# Side-chain choices for a minibinder against HsaB

The binding site on HsaB, the reductase subunit of a flavin-dependent monooxygenase from Actinomycetes, posed a mixed chemical problem. Nonpolar valine, leucine, alanine and proline side chains lay along its strands and loops, interspersed with arginines and acidic residues. A helical minibinder had to cover the nonpolar surface while accommodating charges of both signs close by. All structures and binding effects described here were computed, not measured.

Target sequence: MTAPTLPTAPYAPFAPDASTASHASGGADRAAPAGAADGSPGPEGGTARPGSPELLRSVFRRHAAGVAVITAESGGRPAGFTATSLNSVSAEPPLLSFTIGTGSSSWPAVRDSDYLGVHILGEHQRELAGLFARSGADRFGPGTGWAAGPHGVPLLDGVLAWLVCRVVARVPAGEHRVIIAEAVAGDPAGEGRPLLYHQGSFNALRD

Starting binder, 75 residues: MTMKEKLEKNDKEARETLAALFEEYWGKAKDHLEEWERTGSQKALAEARKAFDEFALKVMKAEKAYRAEEDRILA

Predicted complex (target, then binder):
Amino acid sequence: MTAPTLPTAPYAPFAPDASTASHASGGADRAAPAGAADGSPGPEGGTARPGSPELLRSVFRRHAAGVAVITAESGGRPAGFTATSLNSVSAEPPLLSFTIGTGSSSWPAVRDSDYLGVHILGEHQRELAGLFARSGADRFGPGTGWAAGPHGVPLLDGVLAWLVCRVVARVPAGEHRVIIAEAVAGDPAGEGRPLLYHQGSFNALRD
Amino acid sequence: MTMKEKLEKNDKEARETLAALFEEYWGKAKDHLEEWERTGSQKALAEARKAFDEFALKVMKAEKAYRAEEDRILA
């Protein structure tokens, strides 16, 4: 198997409509370590920097993430957004988490839906990831393969894996919410290799 | 109190409420989950799941109160 040519994402940040900016700044805006600017030793003897939004974003650019799309339905209308903040939380009960900004165009649907779709994207789906990250995009237009699934949740075609989840909690964290959800249905059996996000760009596994 | 301070207080109270609800849930579920992990007992798993479902319903009710207060502050 040969590694695909690594894509250059057309956008470095998941920024103003910005589920991905929420990942870079999400619940960690408040987690600044104390004391770092006072000359305290850091790794390898260097001087640690004080907590700040810039420091947090800089550190998280070094963190590789999988790429997911979260979907919801509210009032008969599908919504969804690209997320790089998806985490497994617990096996029993089967819980996951992600973050969303309250300024996101998808927030009203995530706020009001009891159930969500979670999609693990494959490397062949870079364009789908971009679509669900772009402000003002027609995410559920004719070019997007999707259908209503369990509990009316929009399910996207061709993904590596998907879950339908019941929302358990929407925890406030500044202008963001940490969503905790219970997996209630899913299919792990899609084909392909995962789409990755690192250093502000979509990437793929290297062989 | 400023709007920002009122929003921050509401956020803090929501997190405190969630923590209290979790402690109530864990008090009901912990021994059952430990028994299920040790023995595979499906009865223990069912009791733990019941406790979790009750917790999830209480969180949804608390979220409604949080949203109502948020709306009042932003009005």
């Amino acid at each position: 198997m040969t590694a695909p040519t690594l894509p250059t994402a057309p956008y470095a940040p998941f920024a103003p409509d910005a589920s991905t900016a929420s990942h870079a700044s999400g619940g960690a805006d408040r987690a600044a370590p104390a004391g770092a600017a006072d000359g305290s030793p850091g790794p390898e003897g260097g001087t640690a920097r004080p907590g700040s939004p810039e420091l947090l974003r800089s550190v998280f650019r070094r963190h590789a993430a999988g790429v997911a799309v979260i979907t919801a339905e509210s009032g008969g209308r599908p919504a969804g957004f690209t997320a790089t903040s998806l985490n497994s939380v617990s096996a029993e009960p089967p819980l996951l988490s992600f973050t969303i900004g309250t300024g996101s165009s998808s927030w009203p649907a995530v706020r009001d839906s009891d159930y969500l779709g979670v999609h693990i994207l494959g490397e062949h789906q870079r364009e789908l990831a971009g679509l669900f990250a772009r402000s003002g995009a027609d995410r559920f237009g004719p070019g997007t393969g999707w259908a209503a699934g369990p509990h009316g949740v929009p399910l996207l075609d061709g993904v590596l894996a998907w879950l339908v989840c019941r929302v358990v909690a929407r925890v406030p964290a500044g202008e963001h919410r940490v969503i905790i959800a219970e997996a209630v249905a899913g299919d792990p059996a899609g084909e392909g290799r995962p789409l990755l996000y690192h250093q502000g760009s979509f990437n793929a596994l290297r062989d | 109190m400023t709007m920002k301070e009122k929003l921050e207080k509401n956020d803090k109270e929501a997190r405190e409420t969630l923590a209290a609800l979790f402690e109530e849930y864990w008090g009901k579920a912990k021994d059952h989950l430990e028994e299920w992990e040790r023995t595979g007992s499906q009865k223990a798993l069912a009791e733990a799941r019941k406790a979790f479902d009750e917790f999830a319903l209480k969180v949804m009710k608390a979220e409604k109160a949080y949203r109502a207060e948020e709306d009042r502050i932003l009005a």

In the starting model, the binder's first helix lay against target Val171 and Pro172. Its second helix ran across the site, from target Glu92 and Pro93 at one end to target Arg111 and Arg177 at the other. Each mutant carried one mutation and was compared with the working design, meaning the best sequence up to that point.

1. Mutating binder Arg67 to Phe, in the second helix, was expected to enhance affinity. The arginine had formed a salt bridge with target Asp112 and a hydrogen bond to the backbone of target Arg111, but it had also rested against that residue's like-charged side chain. Phenylalanine gave up the polar contacts and packed against target Trp107, Arg111 and Arg170. Nearby, binder Glu63 gained contact with target Ala169 and a hydrogen bond to the Arg170 backbone, while binder Asp71 paired with target Arg111. Relief of repulsion and broader packing probably both contributed. This mutant became the working design.

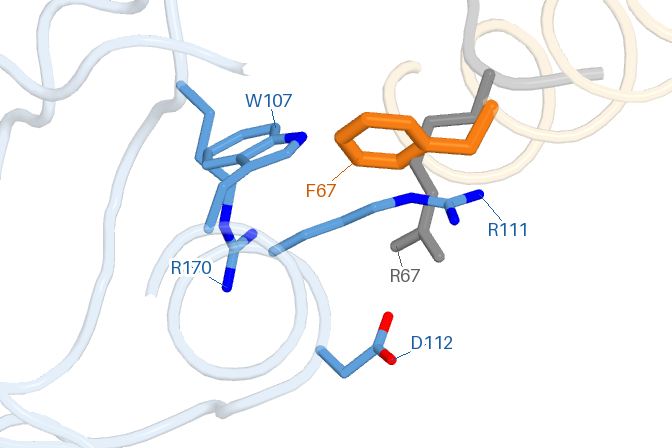
Binder Arg67 (gray) to Phe (orange), with target Trp107, Arg111, Asp112 and Arg170 in blue. In every panel, a dashed line is a polar contact in that particular model; the text follows the consensus of the predictions, so the two can differ.

2. Changing binder Glu63 to Gln, one turn earlier on the same helix, gave a mutant far inferior by the score. Glutamine still lay against target Ala169 and Arg170 and kept the backbone hydrogen bond, but its neutral amide could not form the salt bridge with Arg170. A new contact between binder Phe55 and target Val168 did not compensate. Since the two side chains are almost the same shape, the result pointed to the charge as important. Glu63 was retained.

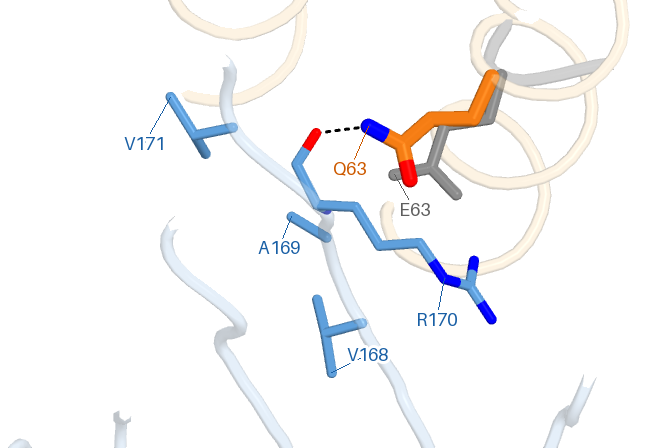
Binder Glu63 to Gln, beside target Val168, Ala169, Arg170 and Val171.

3. The mutant with binder Phe52 changed to Tyr, also in the second helix, greatly underperformed in silico. Phenylalanine had occupied a nonpolar patch formed by target Pro93, Leu95 and Val168. Tyrosine kept Pro93 and hydrogen-bonded to target Glu182, but lost Leu95 and Val168, and the salt bridge from binder Asp53 to target Arg166 disappeared. Accommodating the hydroxyl seemed to draw the ring off the patch, at a cost the new hydrogen bond could not repay. The mutation was dropped.

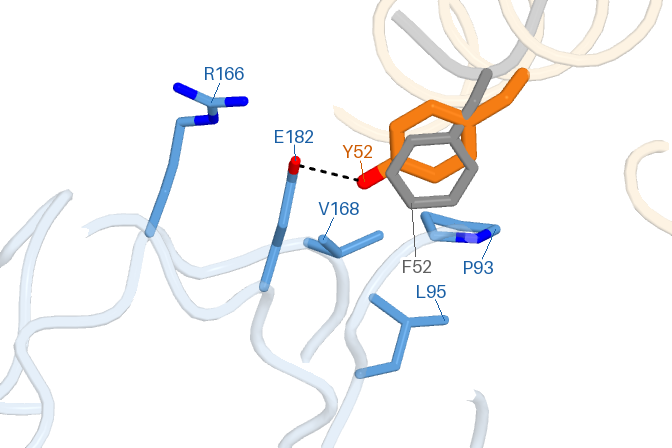
Binder Phe52 to Tyr, among target Pro93, Leu95, Arg166, Val168 and Glu182.

4. Mutating binder Glu63 to Ile was expected to reduce affinity sharply. No reliable bound arrangement was predicted, so the new contacts could not be examined. Isoleucine has no polar side-chain group, and presumably could replace neither the salt bridge nor the hydrogen bond to target Arg170. The working design stayed as it was.

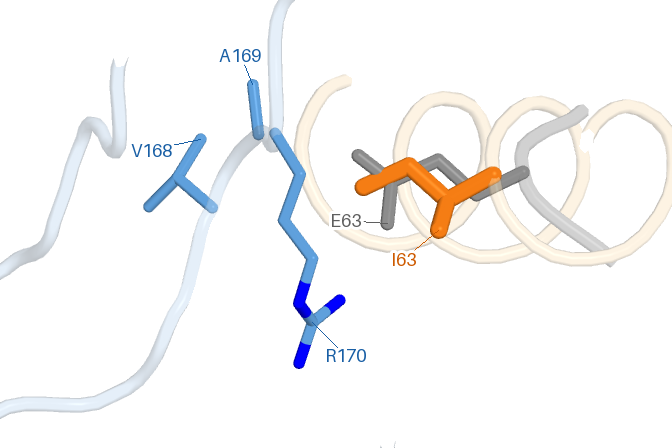
Binder Glu63 to Ile, overlaid on the earlier design's pose, with target Val168, Ala169 and Arg170.

5. Changing binder Phe67 to Tyr proved far inferior by the score. Phenylalanine had nestled among target Trp107, Arg111 and Arg170, whereas the mutant could not be placed on the target with confidence. The added hydroxyl may have lacked room or a hydrogen-bonding partner, though there were no dependable contacts to confirm this. Phe67 stayed.

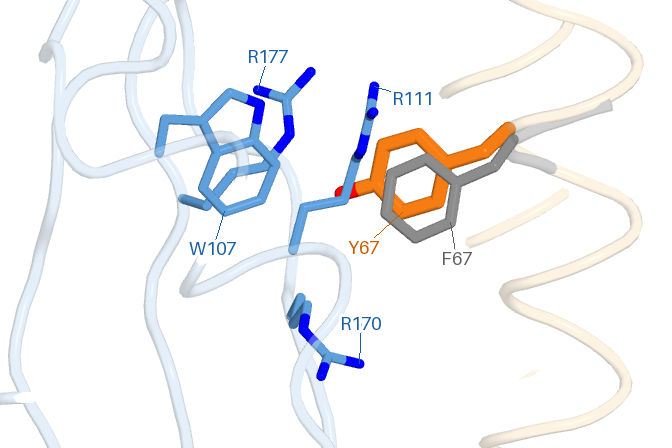
Binder Phe67 to Tyr, with target Trp107, Arg111, Arg170 and Arg177.

6. The binder Glu63 to Thr mutant underperformed in silico by a wide margin. Its position on the target was left uncertain. Threonine can form hydrogen bonds, but it is short, uncharged and less suited to a helix, so polarity alone was apparently no substitute for glutamate's pairing with target Arg170. It was not carried forward.

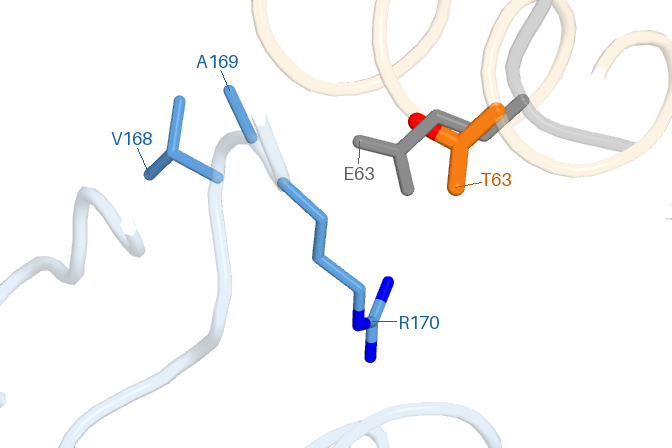
Binder Glu63 to Thr, superimposed on the earlier design's pose, near target Val168, Ala169 and Arg170.

7. Mutating binder Glu63 to Trp was expected to reduce affinity greatly. The prediction yielded no trustworthy complex. A large ring might in principle have covered more of the target strand around Ala169 and Arg170, but this one removed the negative charge and may also have been too bulky for the space. Glutamate remained in place.

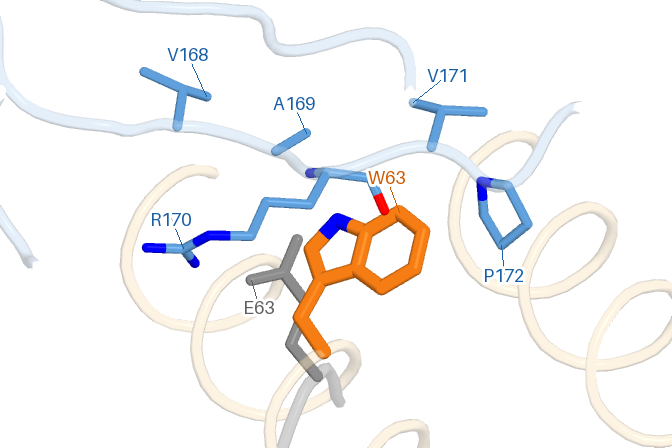
Binder Glu63 to Trp, laid onto the earlier design's pose, along target Val168 through Pro172.

8. Changing binder Phe52 to Pro left the mutant much inferior by the score. No convincing binding mode emerged. Proline removed the ring that had covered target Pro93, Leu95 and Val168, and it lacks the backbone amide hydrogen needed within a helix. Lost packing, a distorted helix or both could have been responsible, and Phe52 was kept.

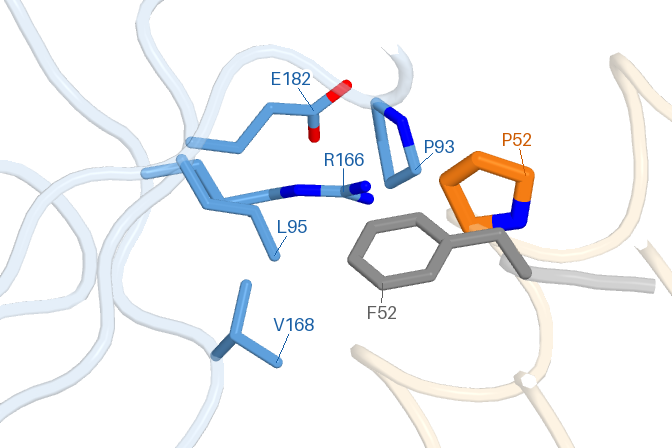
Binder Phe52 to Pro, overlaid on the earlier design's pose, with target Pro93, Leu95, Arg166, Val168 and Glu182.

9. The mutant with binder Met60 changed to Lys, midway along the second helix, greatly outperformed the working design in silico. Methionine had made no consistent contact with the target, while lysine formed a salt bridge with Asp114 in a target loop. The long, positively charged side chain probably helped by reaching an unused partner without sacrificing an existing contact. Lys60 joined Phe67 in the working design.

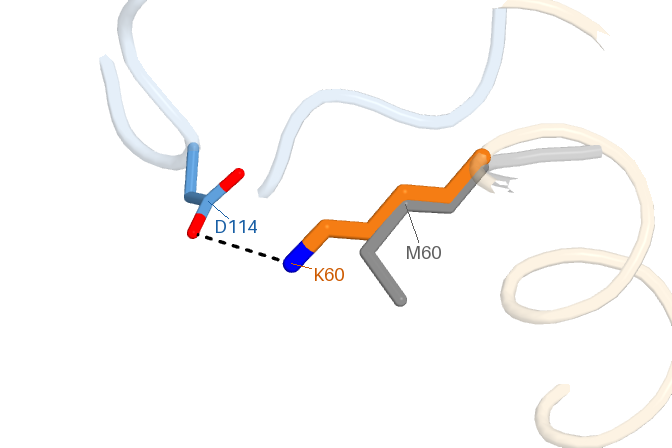
Binder Met60 to Lys, with target Asp114.

10. Mutating binder Glu63 to Asp was expected to reduce affinity. Aspartate preserved the salt bridge with target Arg170, but lost the hydrogen bond to its backbone and the packing against both Ala169 and Arg170. Being one methylene shorter, it seemed unable to make all these interactions at once. Read alongside the glutamine mutant, this suggested that the position needed both charge and length. Glu63 was kept.

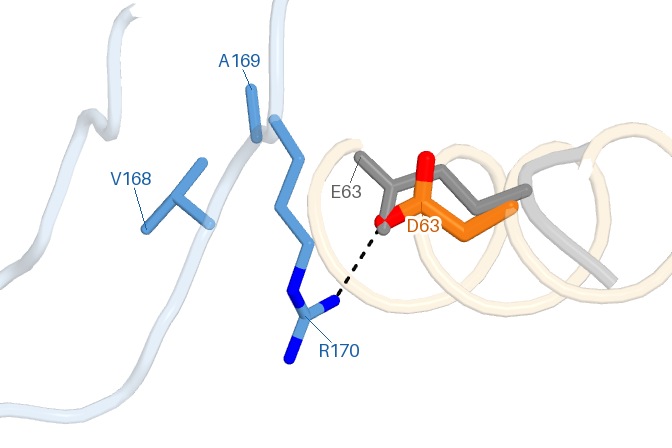
Binder Glu63 to Asp, beside target Val168, Ala169 and Arg170.

11. The binder Phe67 to Tyr mutation, now made with Lys60 present, was far inferior by the score. This time a bound structure could be examined: tyrosine touched target Trp107 and Arg111 but had lost phenylalanine's contact with Arg170. The hydroxyl plausibly kept the ring from settling among all three residues, which would fit its poor showing in both backgrounds. The working design was unchanged.

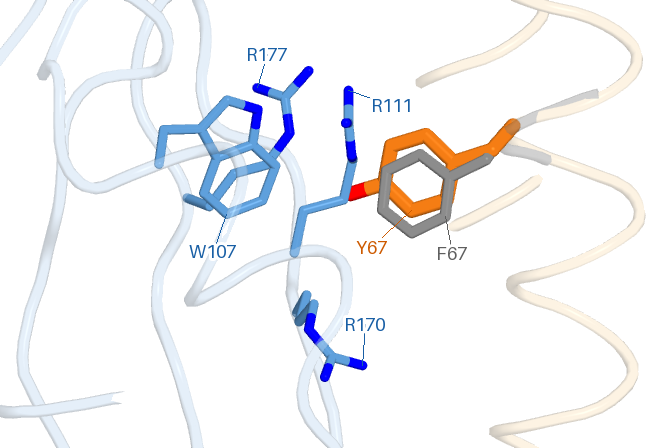
Binder Phe67 to Tyr, shown among target Trp107, Arg111, Arg170 and Arg177.

12. Changing binder Asp71 to Trp, near the end of the second helix, produced a mutant that severely underperformed in silico. Aspartate had formed a salt bridge with target Arg111, and tryptophan found no lasting contact to replace it. Although aromatic rings can stack on arginine, this mutation appeared only to exchange a charge pair for an unengaged nonpolar group. It was discarded.

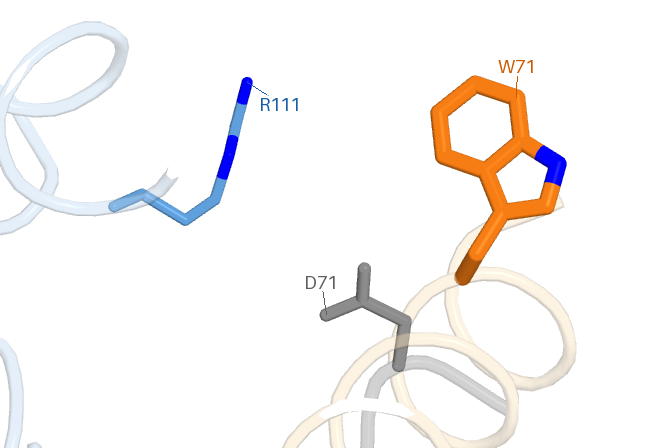
Binder Asp71 to Trp, with target Arg111.

13. Mutating binder Asp71 to Lys was expected to reduce affinity. Lysine likewise gave up the salt bridge to target Arg111 and engaged nothing else consistently. The lost pairing was the simplest explanation for both mutants at this position. The penalty was milder than with tryptophan despite the reversed charge, perhaps because a flexible lysine can turn toward water. Asp71 stayed.

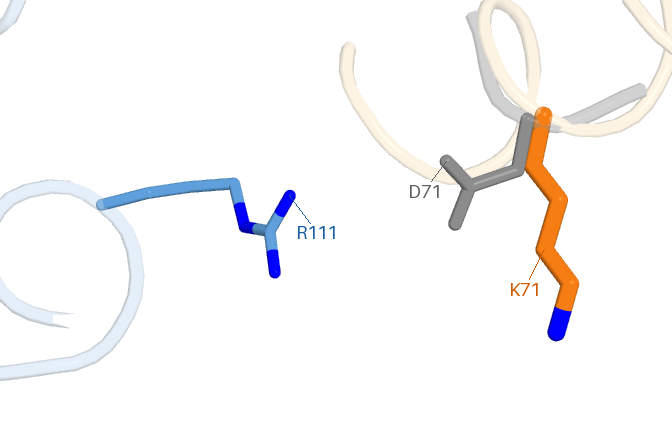
Binder Asp71 to Lys, with target Arg111.

14. Changing binder Ala14 to Gln, in the first helix, gave a mutant superior by the score. Glutamine rested against target Pro172, as alanine had, and a salt bridge appeared one turn away, between binder Asp11 and target Arg177. The larger side chain may have adjusted the local fit in favor of that pair, although its own contacts did not explain the gain. Gln14 entered the working design.

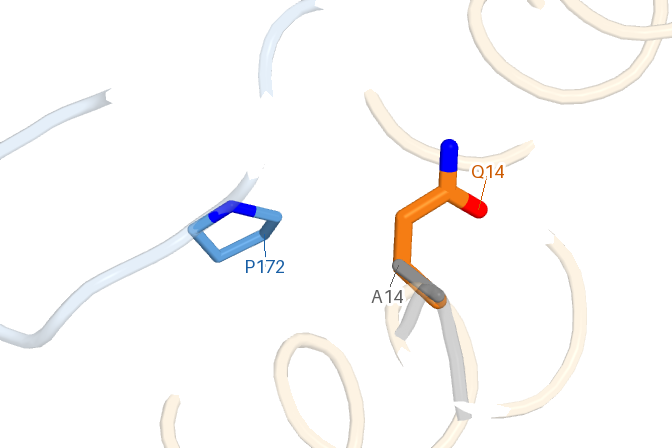
Binder Ala14 to Gln, next to target Pro172.

15. The binder Phe67 to Leu mutant underperformed heavily in silico. Leucine retained contact with target Arg111 but no longer reached Trp107 or Arg170, and binder Asp11 lost its salt bridge with target Arg177. Nonpolar character alone seemed insufficient here, with the broad, flat phenyl ring spanning a surface that a smaller, branched side chain could not. Phe67 was retained.

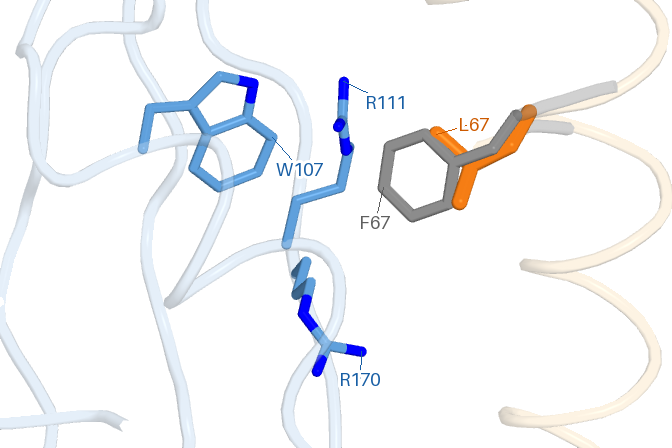
Binder Phe67 to Leu, with target Trp107, Arg111 and Arg170.

The best design overall combined Arg67 to Phe, Met60 to Lys and Ala14 to Gln. It was far superior to the starting binder by the score, and its interface was predicted with confidence.

Final sequence: MTMKEKLEKNDKEQRETLAALFEEYWGKAKDHLEEWERTGSQKALAEARKAFDEFALKVKKAEKAYFAEEDRILA

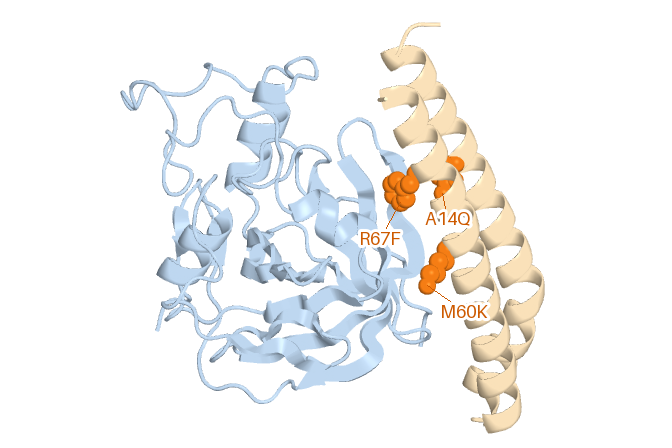
The whole final complex, with the target in pale blue, the binder in pale orange and the side chains that differ from the start as orange spheres.

Against this target, the predictions favored a second helix bearing two phenylalanines: binder Phe52 on target Pro93, Leu95 and Val168, and binder Phe67 among target Trp107, Arg111 and Arg170. They also favored complementary charges of suitable reach, with binder Glu63 meeting target Arg170, binder Lys60 meeting target Asp114, and binder Asp71 meeting target Arg111. On the first helix, glutamine was preferred to alanine at position 14, beside target Pro172. The choices to avoid, as modelled, were a hydroxyl on either ring, proline at 52, leucine or arginine at 67, a neutral or shorter side chain at 63, and loss of the acid at 71.